The target is a DUF559 domain-containing protein from Microbacterium, and the sequence used here may be just one domain of it.

Target sequence: MPKRRACPCPELDLEVLDGQGRRLGISEFVYREYRVVVEVEGDHHRTERTQWNRDIEKYHAYAEAGIEVVRLTSKHIRGRHPTAVEIVRAALHRHGWNG

The site combines strands, helices and loops. It is examined with an 84-residue helical minibinder, and every effect on binding described here, like every structure, is computed rather than measured.

Starting binder: NPPPAEASRARLRRLARRAQRFAEIYPGSGASLFYLRLLLIRARRAGVDLSSESEMRRFFRRQAEDPEEARILDRFVDFLFSDQ

The two are predicted to dock like this:
Amino acid sequence: MPKRRACPCPELDLEVLDGQGRRLGISEFVYREYRVVVEVEGDHHRTERTQWNRDIEKYHAYAEAGIEVVRLTSKHIRGRHPTAVEIVRAALHRHGWNG
Amino acid sequence: NPPPAEASRARLRRLARRAQRFAEIYPGSGASLFYLRLLLIRARRAGVDLSSESEMRRFFRRQAEDPEEARILDRFVDFLFSDQ
Repeated sequence: MPKRRACPCPELDLEVLDGQGRRLGISEFVYREYRVVVEVEGDHHRTERTQWNRDIEKYHAYAEAGIEVVRLTSKHIRGRHPTAVEIVRAALHRHGWNG
Repeated sequence: NPPPAEASRARLRRLARRAQRFAEIYPGSGASLFYLRLLLIRARRAGVDLSSESEMRRFFRRQAEDPEEARILDRFVDFLFSDQ
């Protein structure tokens, strides 16, 4: 069996644009070619109601532009058996990545 | 010299690729590729000089939640600043 390809390297902390070049937001992990974005939920909650609302509006704009947002938590990325890579690979495959 | 913001972003991209190499070389390290890259992003957002081993090491040590994670993140910083 051939070895699975490693995930592409995303752009980090980068502006996300729609098809007309309009700035939709900034995201932590941007797979521009595949219209997939990964965001890790941080500890924003104490002062973050305004930011939480802006995040929701951002995600709606991404969805309207055909961009999938993969939302992860600390559980998905930390420890010995993190699941983030498989979740992101699945999103990339949905968007035409053949690795 | 490029402007500091462009140099910082270029450095971030290079370190993000090094993080993938680290994960491939040390698959049993217990450090997720996304976690390592997230910490790089957070370091840059916090104004850490990404070319300074001492600043990077101090920042990464502050992120660790237990001694095993601290050791893994120390090894990652060692890797980032090695020619090997």

On the target, hydrophobic Phe29, Val40, Ile77, Ala84, Val85 and Val88 lie between a stretch containing Leu12 and the acidic Glu11, Asp13 and Glu28, and a loop bearing Arg78. The starting binder's first helix runs along target residues 11 to 13. Its second helix sets Phe34, Tyr35, Leu38 and Ile41 against the hydrophobic surface, while its Arg44 and Arg45 reach the acids. Binder Glu65 and Glu69 pair with target Arg78.

All swaps are in the binder. Each variant is built on and compared with the incumbent, the best design so far, which stays in place unless a variant ranks higher.

Arginine 9 to histidine, phenylalanine 34 to valine, arginine 45 to leucine and glutamate 68 to aspartate together rank far lower. In the second helix, the small valine no longer reaches target Ile77 or Val88, and leucine cannot keep the salt bridges to target Asp13 and Glu28. Binder His9 gives up hydrogen bonds to the target backbone, and Asp68 loses the pairing with target Arg80. Any of these losses could contribute.

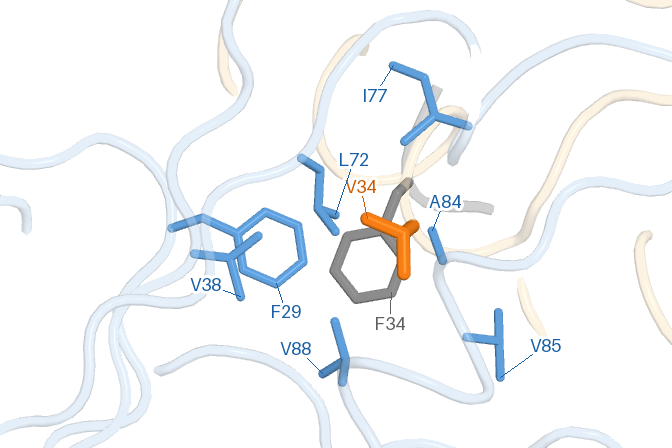
Phenylalanine 34 to valine near target Phe29, Ile77, Val85 and Val88, with the old side chain gray, the new one orange and target residues blue. Dashes in these pictures mark polar contacts in a single prediction; the text follows the consensus of the predictions, so the two can differ.

With arginine 13 to asparagine and alanine 31 to threonine, the design ranks higher. In the first helix, Asn13 trades a salt bridge with target Glu11 for contact with target Leu12 and a hydrogen bond to its backbone, a natural job for a short amide. Binder Thr31 makes no lasting contact, so asparagine is the likelier cause, though neither is tested alone. Both swaps enter the incumbent, where binder Arg9 now pairs with target Glu11.

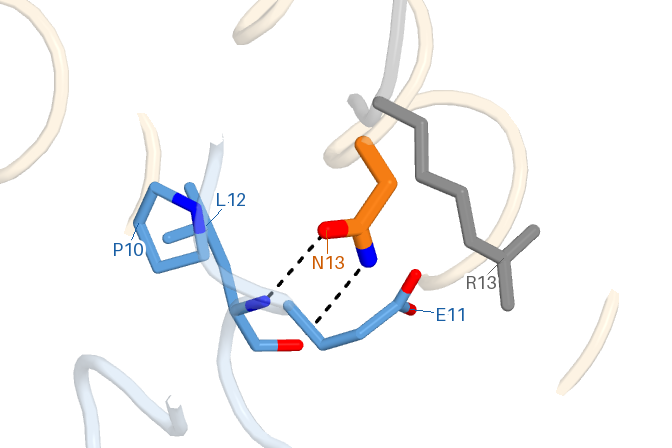
Arginine 13 to asparagine, beside target Pro10, Glu11 and Leu12.

A variant combining arginine 37 to lysine, arginine 44 to histidine, arginine 45 to alanine and glutamine 63 to tyrosine ranks far lower. Binder Lys37 still lies against target Leu12 and Phe29, and Tyr63 gains a backbone hydrogen bond with target Arg78. Positions 44 and 45, however, both lose their salt bridges to target Asp13, which seems the most plausible cost.

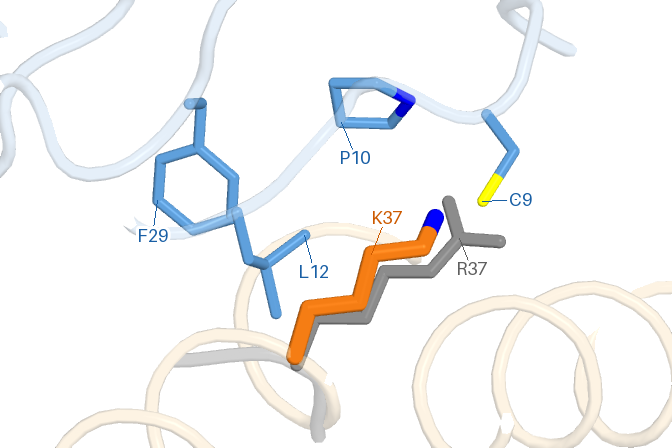
Arginine 37 to lysine, with target Cys9, Pro10, Leu12 and Phe29.

Tyrosine 35 to phenylalanine plus arginine 37 to glutamine leaves the ranking about level. Binder Phe35 loses the hydrogen bond to target Arg78 but keeps its ring against that residue and Ile77. Binder Gln37 still covers target Leu12 and Phe29 and adds Pro10. The hydroxyl at 35 and the charge at 37 both appear dispensable, but neither swap is adopted here.

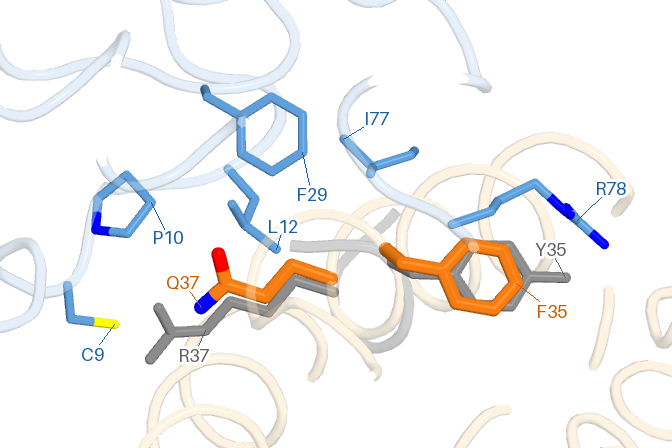
Arginine 37 to glutamine and tyrosine 35 to phenylalanine, with target Leu12, Phe29, Ile77 and Arg78.

Swapping arginine 9 to glycine, tyrosine 35 to methionine, isoleucine 41 to valine and arginine 45 to phenylalanine puts the design far lower. Both replaced arginines lose their salt bridges, to target Glu11 and Asp13 respectively. Binder Met35 lets go of target Ile77, and the shorter Val41 of target Phe29. Charge pairing and hydrophobic contact thin out together, so no single swap can be blamed.

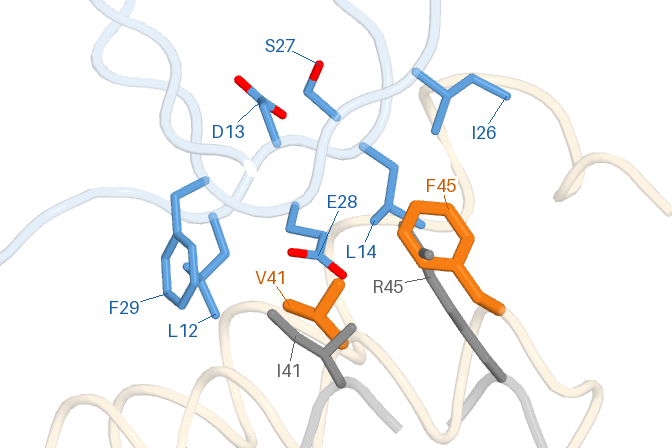
Isoleucine 41 to valine and arginine 45 to phenylalanine, near target Leu12, Asp13, Glu28 and Phe29.

Alanine 16 to glutamate, arginine 37 to isoleucine, isoleucine 41 to leucine and glutamate 69 to lysine rank far lower as a set. Lysine in the fourth helix replaces a salt bridge to target Arg78 with a like charge. Binder Leu41 loses target Phe29, while Ile37 keeps the old contacts. Binder Glu16 reaches more of the target, but brings a charge to largely nonpolar Cys9, Pro10 and Leu12, and the binder's Asn13 loses its backbone hydrogen bond.

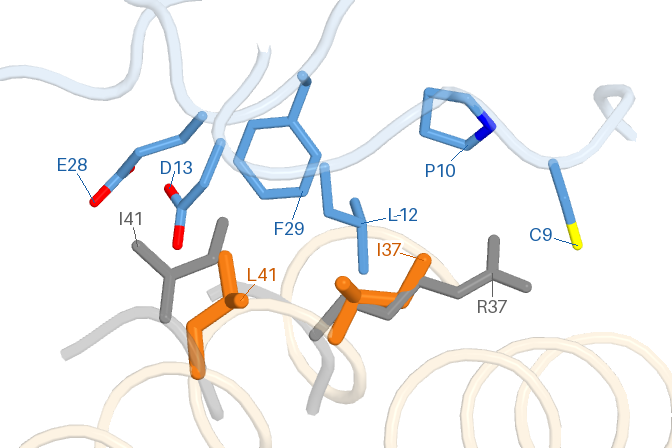
Isoleucine 41 to leucine and arginine 37 to isoleucine, with target Pro10, Leu12, Glu28 and Phe29.

The variant with arginine 9 to glutamine, arginine 37 to methionine, isoleucine 41 to valine and arginine 44 to lysine ranks about the same as the incumbent and is not kept. Binder Lys44 preserves the salt bridge to target Asp13, Gln9 hydrogen-bonds to the backbone of target Leu12, and Met37 covers the surface arginine did. Binder Val41 again loses target Phe29, so that loss can evidently be tolerated in some settings.

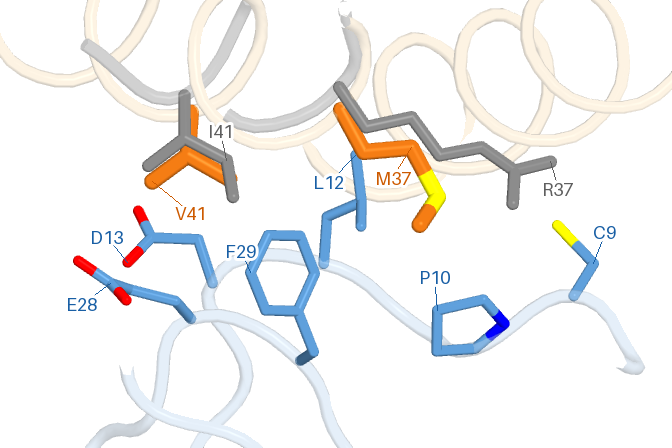
Isoleucine 41 to valine and arginine 37 to methionine, with target Pro10, Leu12, Asp13 and Phe29.

Combining asparagine 13 to tyrosine, tyrosine 35 to arginine, isoleucine 41 to glutamate and arginine 44 to histidine ranks far lower. The binder shifts on the target. Its Glu41 sits close to the like charge of target Glu28, and its Arg35 loses contact with target Arg78, so repulsion may act at both ends of the site. The backbone hydrogen bond from position 13 and the salt bridge from 44 also disappear.

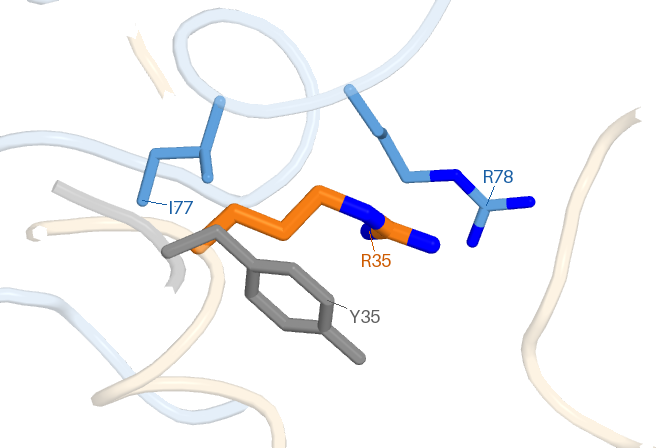
Tyrosine 35 to arginine, beside target Ile77 and Arg78.

When arginine 9 to leucine accompanies leucine 12 to tyrosine, the design ranks far lower. Binder Leu9 has no polar group to offer and drops out of the interface. The bulkier Tyr12 still meets target Leu12, but the binder moves and its Asn13 loses hold of that residue. The first helix seems to depend on a close, partly polar fit along this strand.

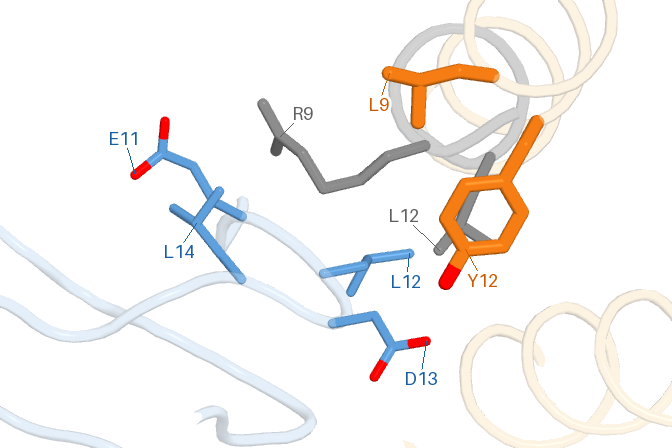
Leucine 12 to tyrosine and arginine 9 to leucine, along target Glu11, Leu12, Asp13 and Leu14.

Asparagine 13 to serine, glycine 30 to glutamate, phenylalanine 34 to histidine and arginine 44 to lysine produce a lower-ranking variant. Binder His34 puts a smaller, polar ring in the hydrophobic pocket and misses target Ile77. Binder Ser13 bonds to target Glu11 instead of the Leu12 backbone. Since Lys44 keeps its salt bridge and Glu30 only grazes the target, positions 34 and 13 are the likelier causes.

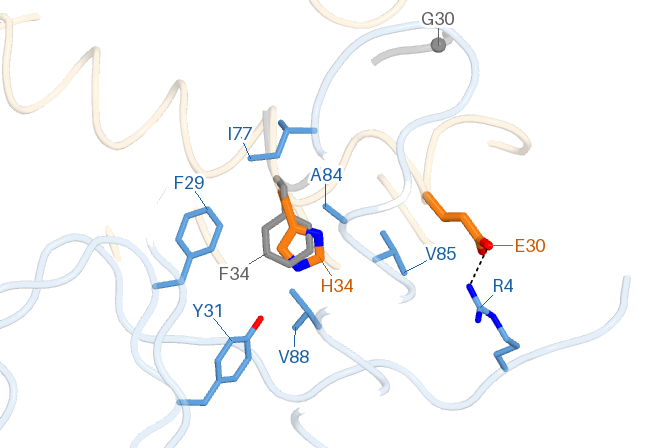
Phenylalanine 34 to histidine and glycine 30 to glutamate, with target Phe29, Ile77, Val85 and Val88.

Arginine 17 to asparagine with arginine 37 to tyrosine ranks lower. Binder Tyr37 extends over target Cys9 and Pro10 while keeping Leu12 and Phe29, and position 17 stays at the fringe of the interface. The binder's Asn13 lies less closely against target Leu12, but the contacts do not clearly explain the drop.

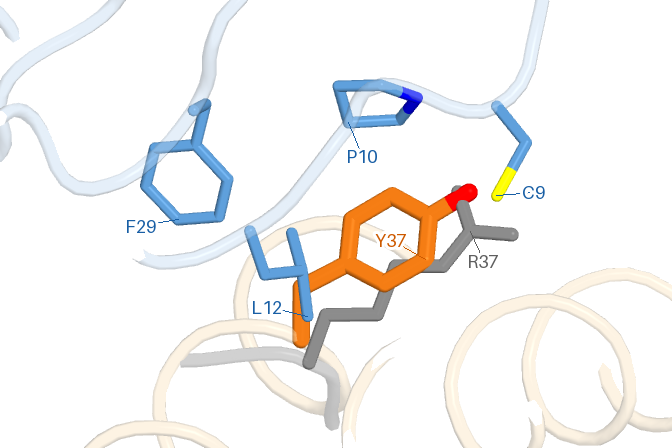
Arginine 37 to tyrosine, with target Cys9, Pro10, Leu12 and Phe29.

The pairing of leucine 38 to alanine and arginine 44 to glutamine ranks far lower. Alanine still touches target Phe29 and Val40, though a methyl group fills much less space than leucine. Neutral Gln44 loses target Asp13, and the binder's Asn13 and Ala16 come away from target Leu12. Lost bulk and lost charge may both matter.

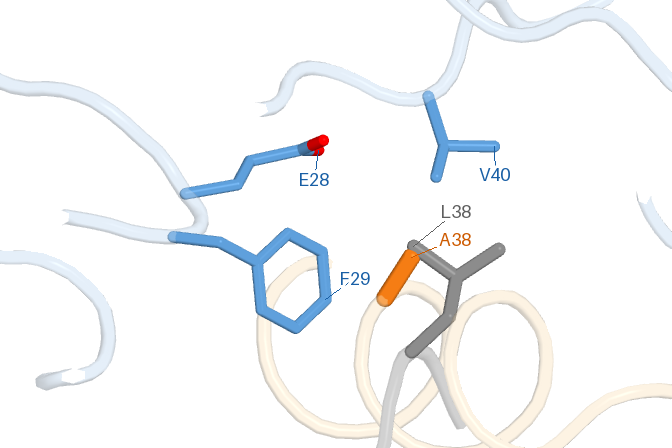
Leucine 38 to alanine, with target Glu28, Phe29 and Val40.

Introducing phenylalanine 34 to tyrosine and isoleucine 41 to tyrosine ranks the design far lower. Binder Tyr34 gains a hydrogen bond to target Tyr31 but loses Ile77. Binder Tyr41 leaves target Leu12 and Phe29 for the acidic Asp13 and Glu28, and the salt bridge from binder Arg45 to Asp13 breaks. The larger side chains probably fit these spaces poorly, despite the new bond.

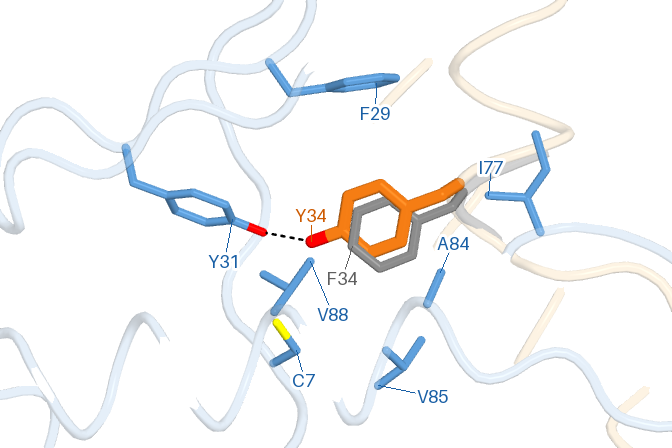
Phenylalanine 34 to tyrosine, among target Phe29, Tyr31, Ile77, Val85 and Val88.

Tyrosine 35 to aspartate, together with glutamate 65 to glutamine, ranks lower. Binder Asp35 forms a salt bridge with target Arg78, while Gln65, in a loop, reduces its own bridge to a hydrogen bond. The charge pair has in effect moved, and the aromatic ring that lay along Arg78 is gone, which may account for the decline.

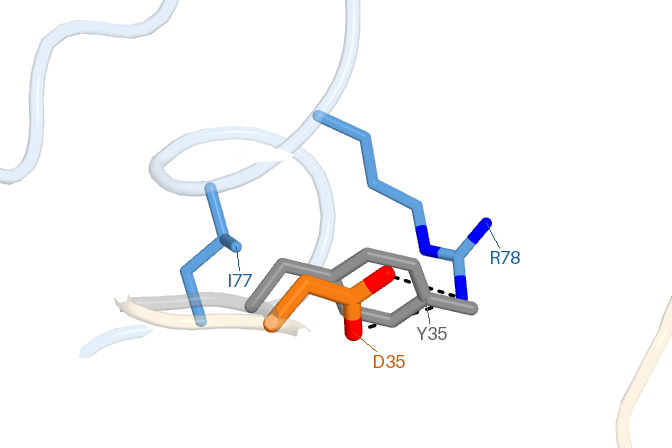
Tyrosine 35 to aspartate, next to target Ile77 and Arg78.

A variant carrying isoleucine 41 to phenylalanine, glutamine 63 to methionine, glutamate 65 to aspartate and glutamate 69 to arginine ranks far lower. The complex is too uncertain for new contacts to be read. In the incumbent, both glutamates pair with target Arg78, so shortening one and reversing the other could be costly, as could a large ring at 41.

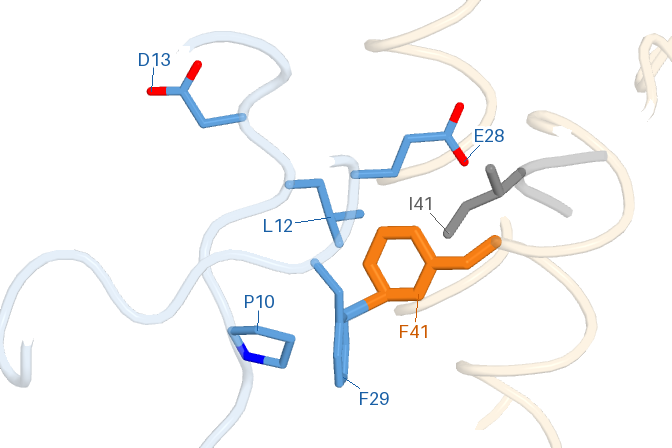
Isoleucine 41 to phenylalanine, with target Leu12, Asp13, Glu28 and Phe29.

Two charge reversals, arginine 17 to glutamate and arginine 45 to aspartate, rank far lower. Binder position 17 only brushes target Cys9, before and after. Binder Asp45 loses the salt bridge to target Asp13 and brings negative charge toward an acidic patch, making it the stronger suspect.

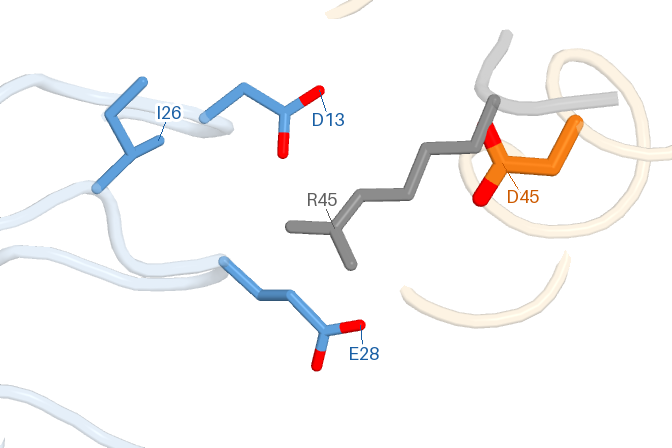
Arginine 45 to aspartate, near target Asp13, Ile26 and Glu28.

With phenylalanine 34 to leucine, isoleucine 41 to methionine, arginine 45 to isoleucine and glutamate 69 to aspartate, the ranking is far lower. The binder cannot be placed reliably, so any explanation rests on the old contacts. The swaps remove the ring from the hydrophobic pocket and a charge partner of target Asp13, and shorten a partner of target Arg78.

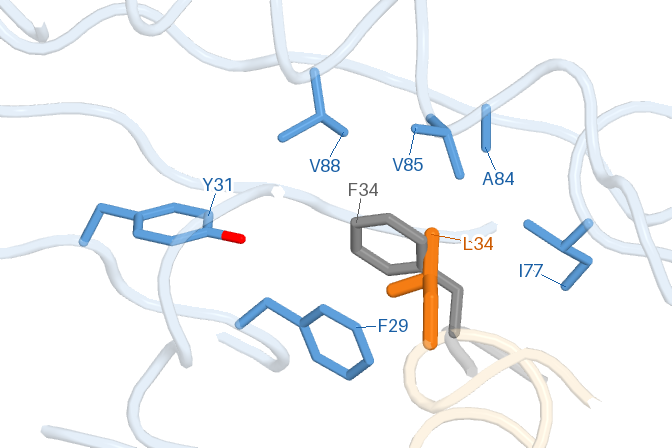
Phenylalanine 34 to leucine, among target Phe29, Ile77, Ala84, Val85 and Val88.

Glycine 30 to glutamate, tyrosine 35 to phenylalanine, leucine 38 to tryptophan and glutamate 68 to aspartate rank higher together. Binder Trp38 keeps target Val40 and exchanges Phe29 for Ile77, which binder Phe35 also covers. Binder Glu30 is peripheral, and position 68 has no stable contact before or after. Elsewhere, binder Thr31 settles against target Pro82, and Gln63 gains a backbone hydrogen bond with target Arg78. Fuller hydrophobic packing by tryptophan is a plausible reason, though it is not isolated. All four swaps join the incumbent.

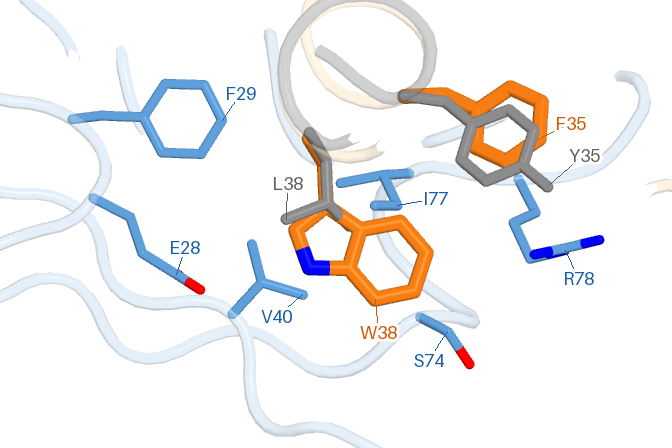
Leucine 38 to tryptophan and tyrosine 35 to phenylalanine, with target Phe29, Val40, Ile77 and Arg78.

Glutamate 30 to phenylalanine, arginine 37 to glutamate, glutamine 63 to serine and glutamate 69 to glutamine give a variant that ranks lower. Binder Phe30 finds target Arg80, and Ser63 keeps the backbone hydrogen bond. But Gln69 loses the salt bridge to target Arg78, and Glu37 loses target Cys9 while placing an acid near the target's acidic stretch. Either could outweigh the new contact.

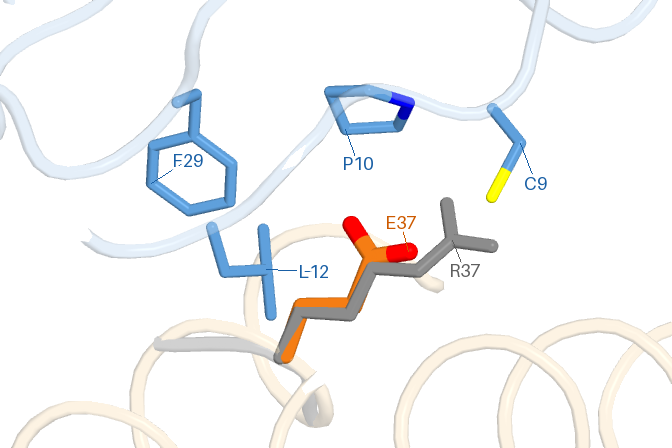
Arginine 37 to glutamate, with target Cys9, Pro10, Leu12 and Phe29.

The best design overall is the incumbent with Asn13, Glu30, Thr31, Phe35, Trp38 and Asp68. It ranks higher than the start, and its interface is predicted with confidence.

Final binder: NPPPAEASRARLNRLARRAQRFAEIYPGSETSLFFLRWLLIRARRAGVDLSSESEMRRFFRRQAEDPDEARILDRFVDFLFSDQ

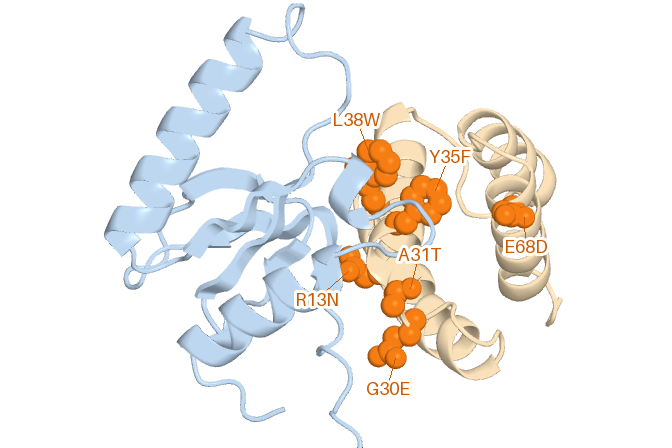
The whole final complex, with the target pale blue, the binder pale orange and side chains that differ from the start shown as orange spheres.

The predictions favor a hydrophobic second helix flanked by matched charges, although the swaps come in groups and each position's role is inferred. At binder position 34 they favor phenylalanine, which spans target Phe29, Ile77, Ala84, Val85 and Val88; every variant replacing it ranks lower. Position 35 suits an aromatic ring against target Ile77 and Arg78, with no hydroxyl needed, and 38 suits a large hydrophobe such as tryptophan. Position 41 suits isoleucine, with valine sometimes tolerated. Position 37 accepts arginine, glutamine or methionine over target Leu12 and Phe29.

Around this core, the predictions favor arginine at binder position 45 and arginine or lysine at 44, facing the target's Asp13 and Glu28, and glutamates at 65 and 69 facing its Arg78. In the first helix they favor a long polar residue at 9, leucine at 12, asparagine at 13 to bond with the target backbone, and alanine at 16. They disfavor removing or reversing the charges at 44, 45 and 69, putting a ring or an acid at 41, shrinking 38, and placing a small or polar side chain at 34.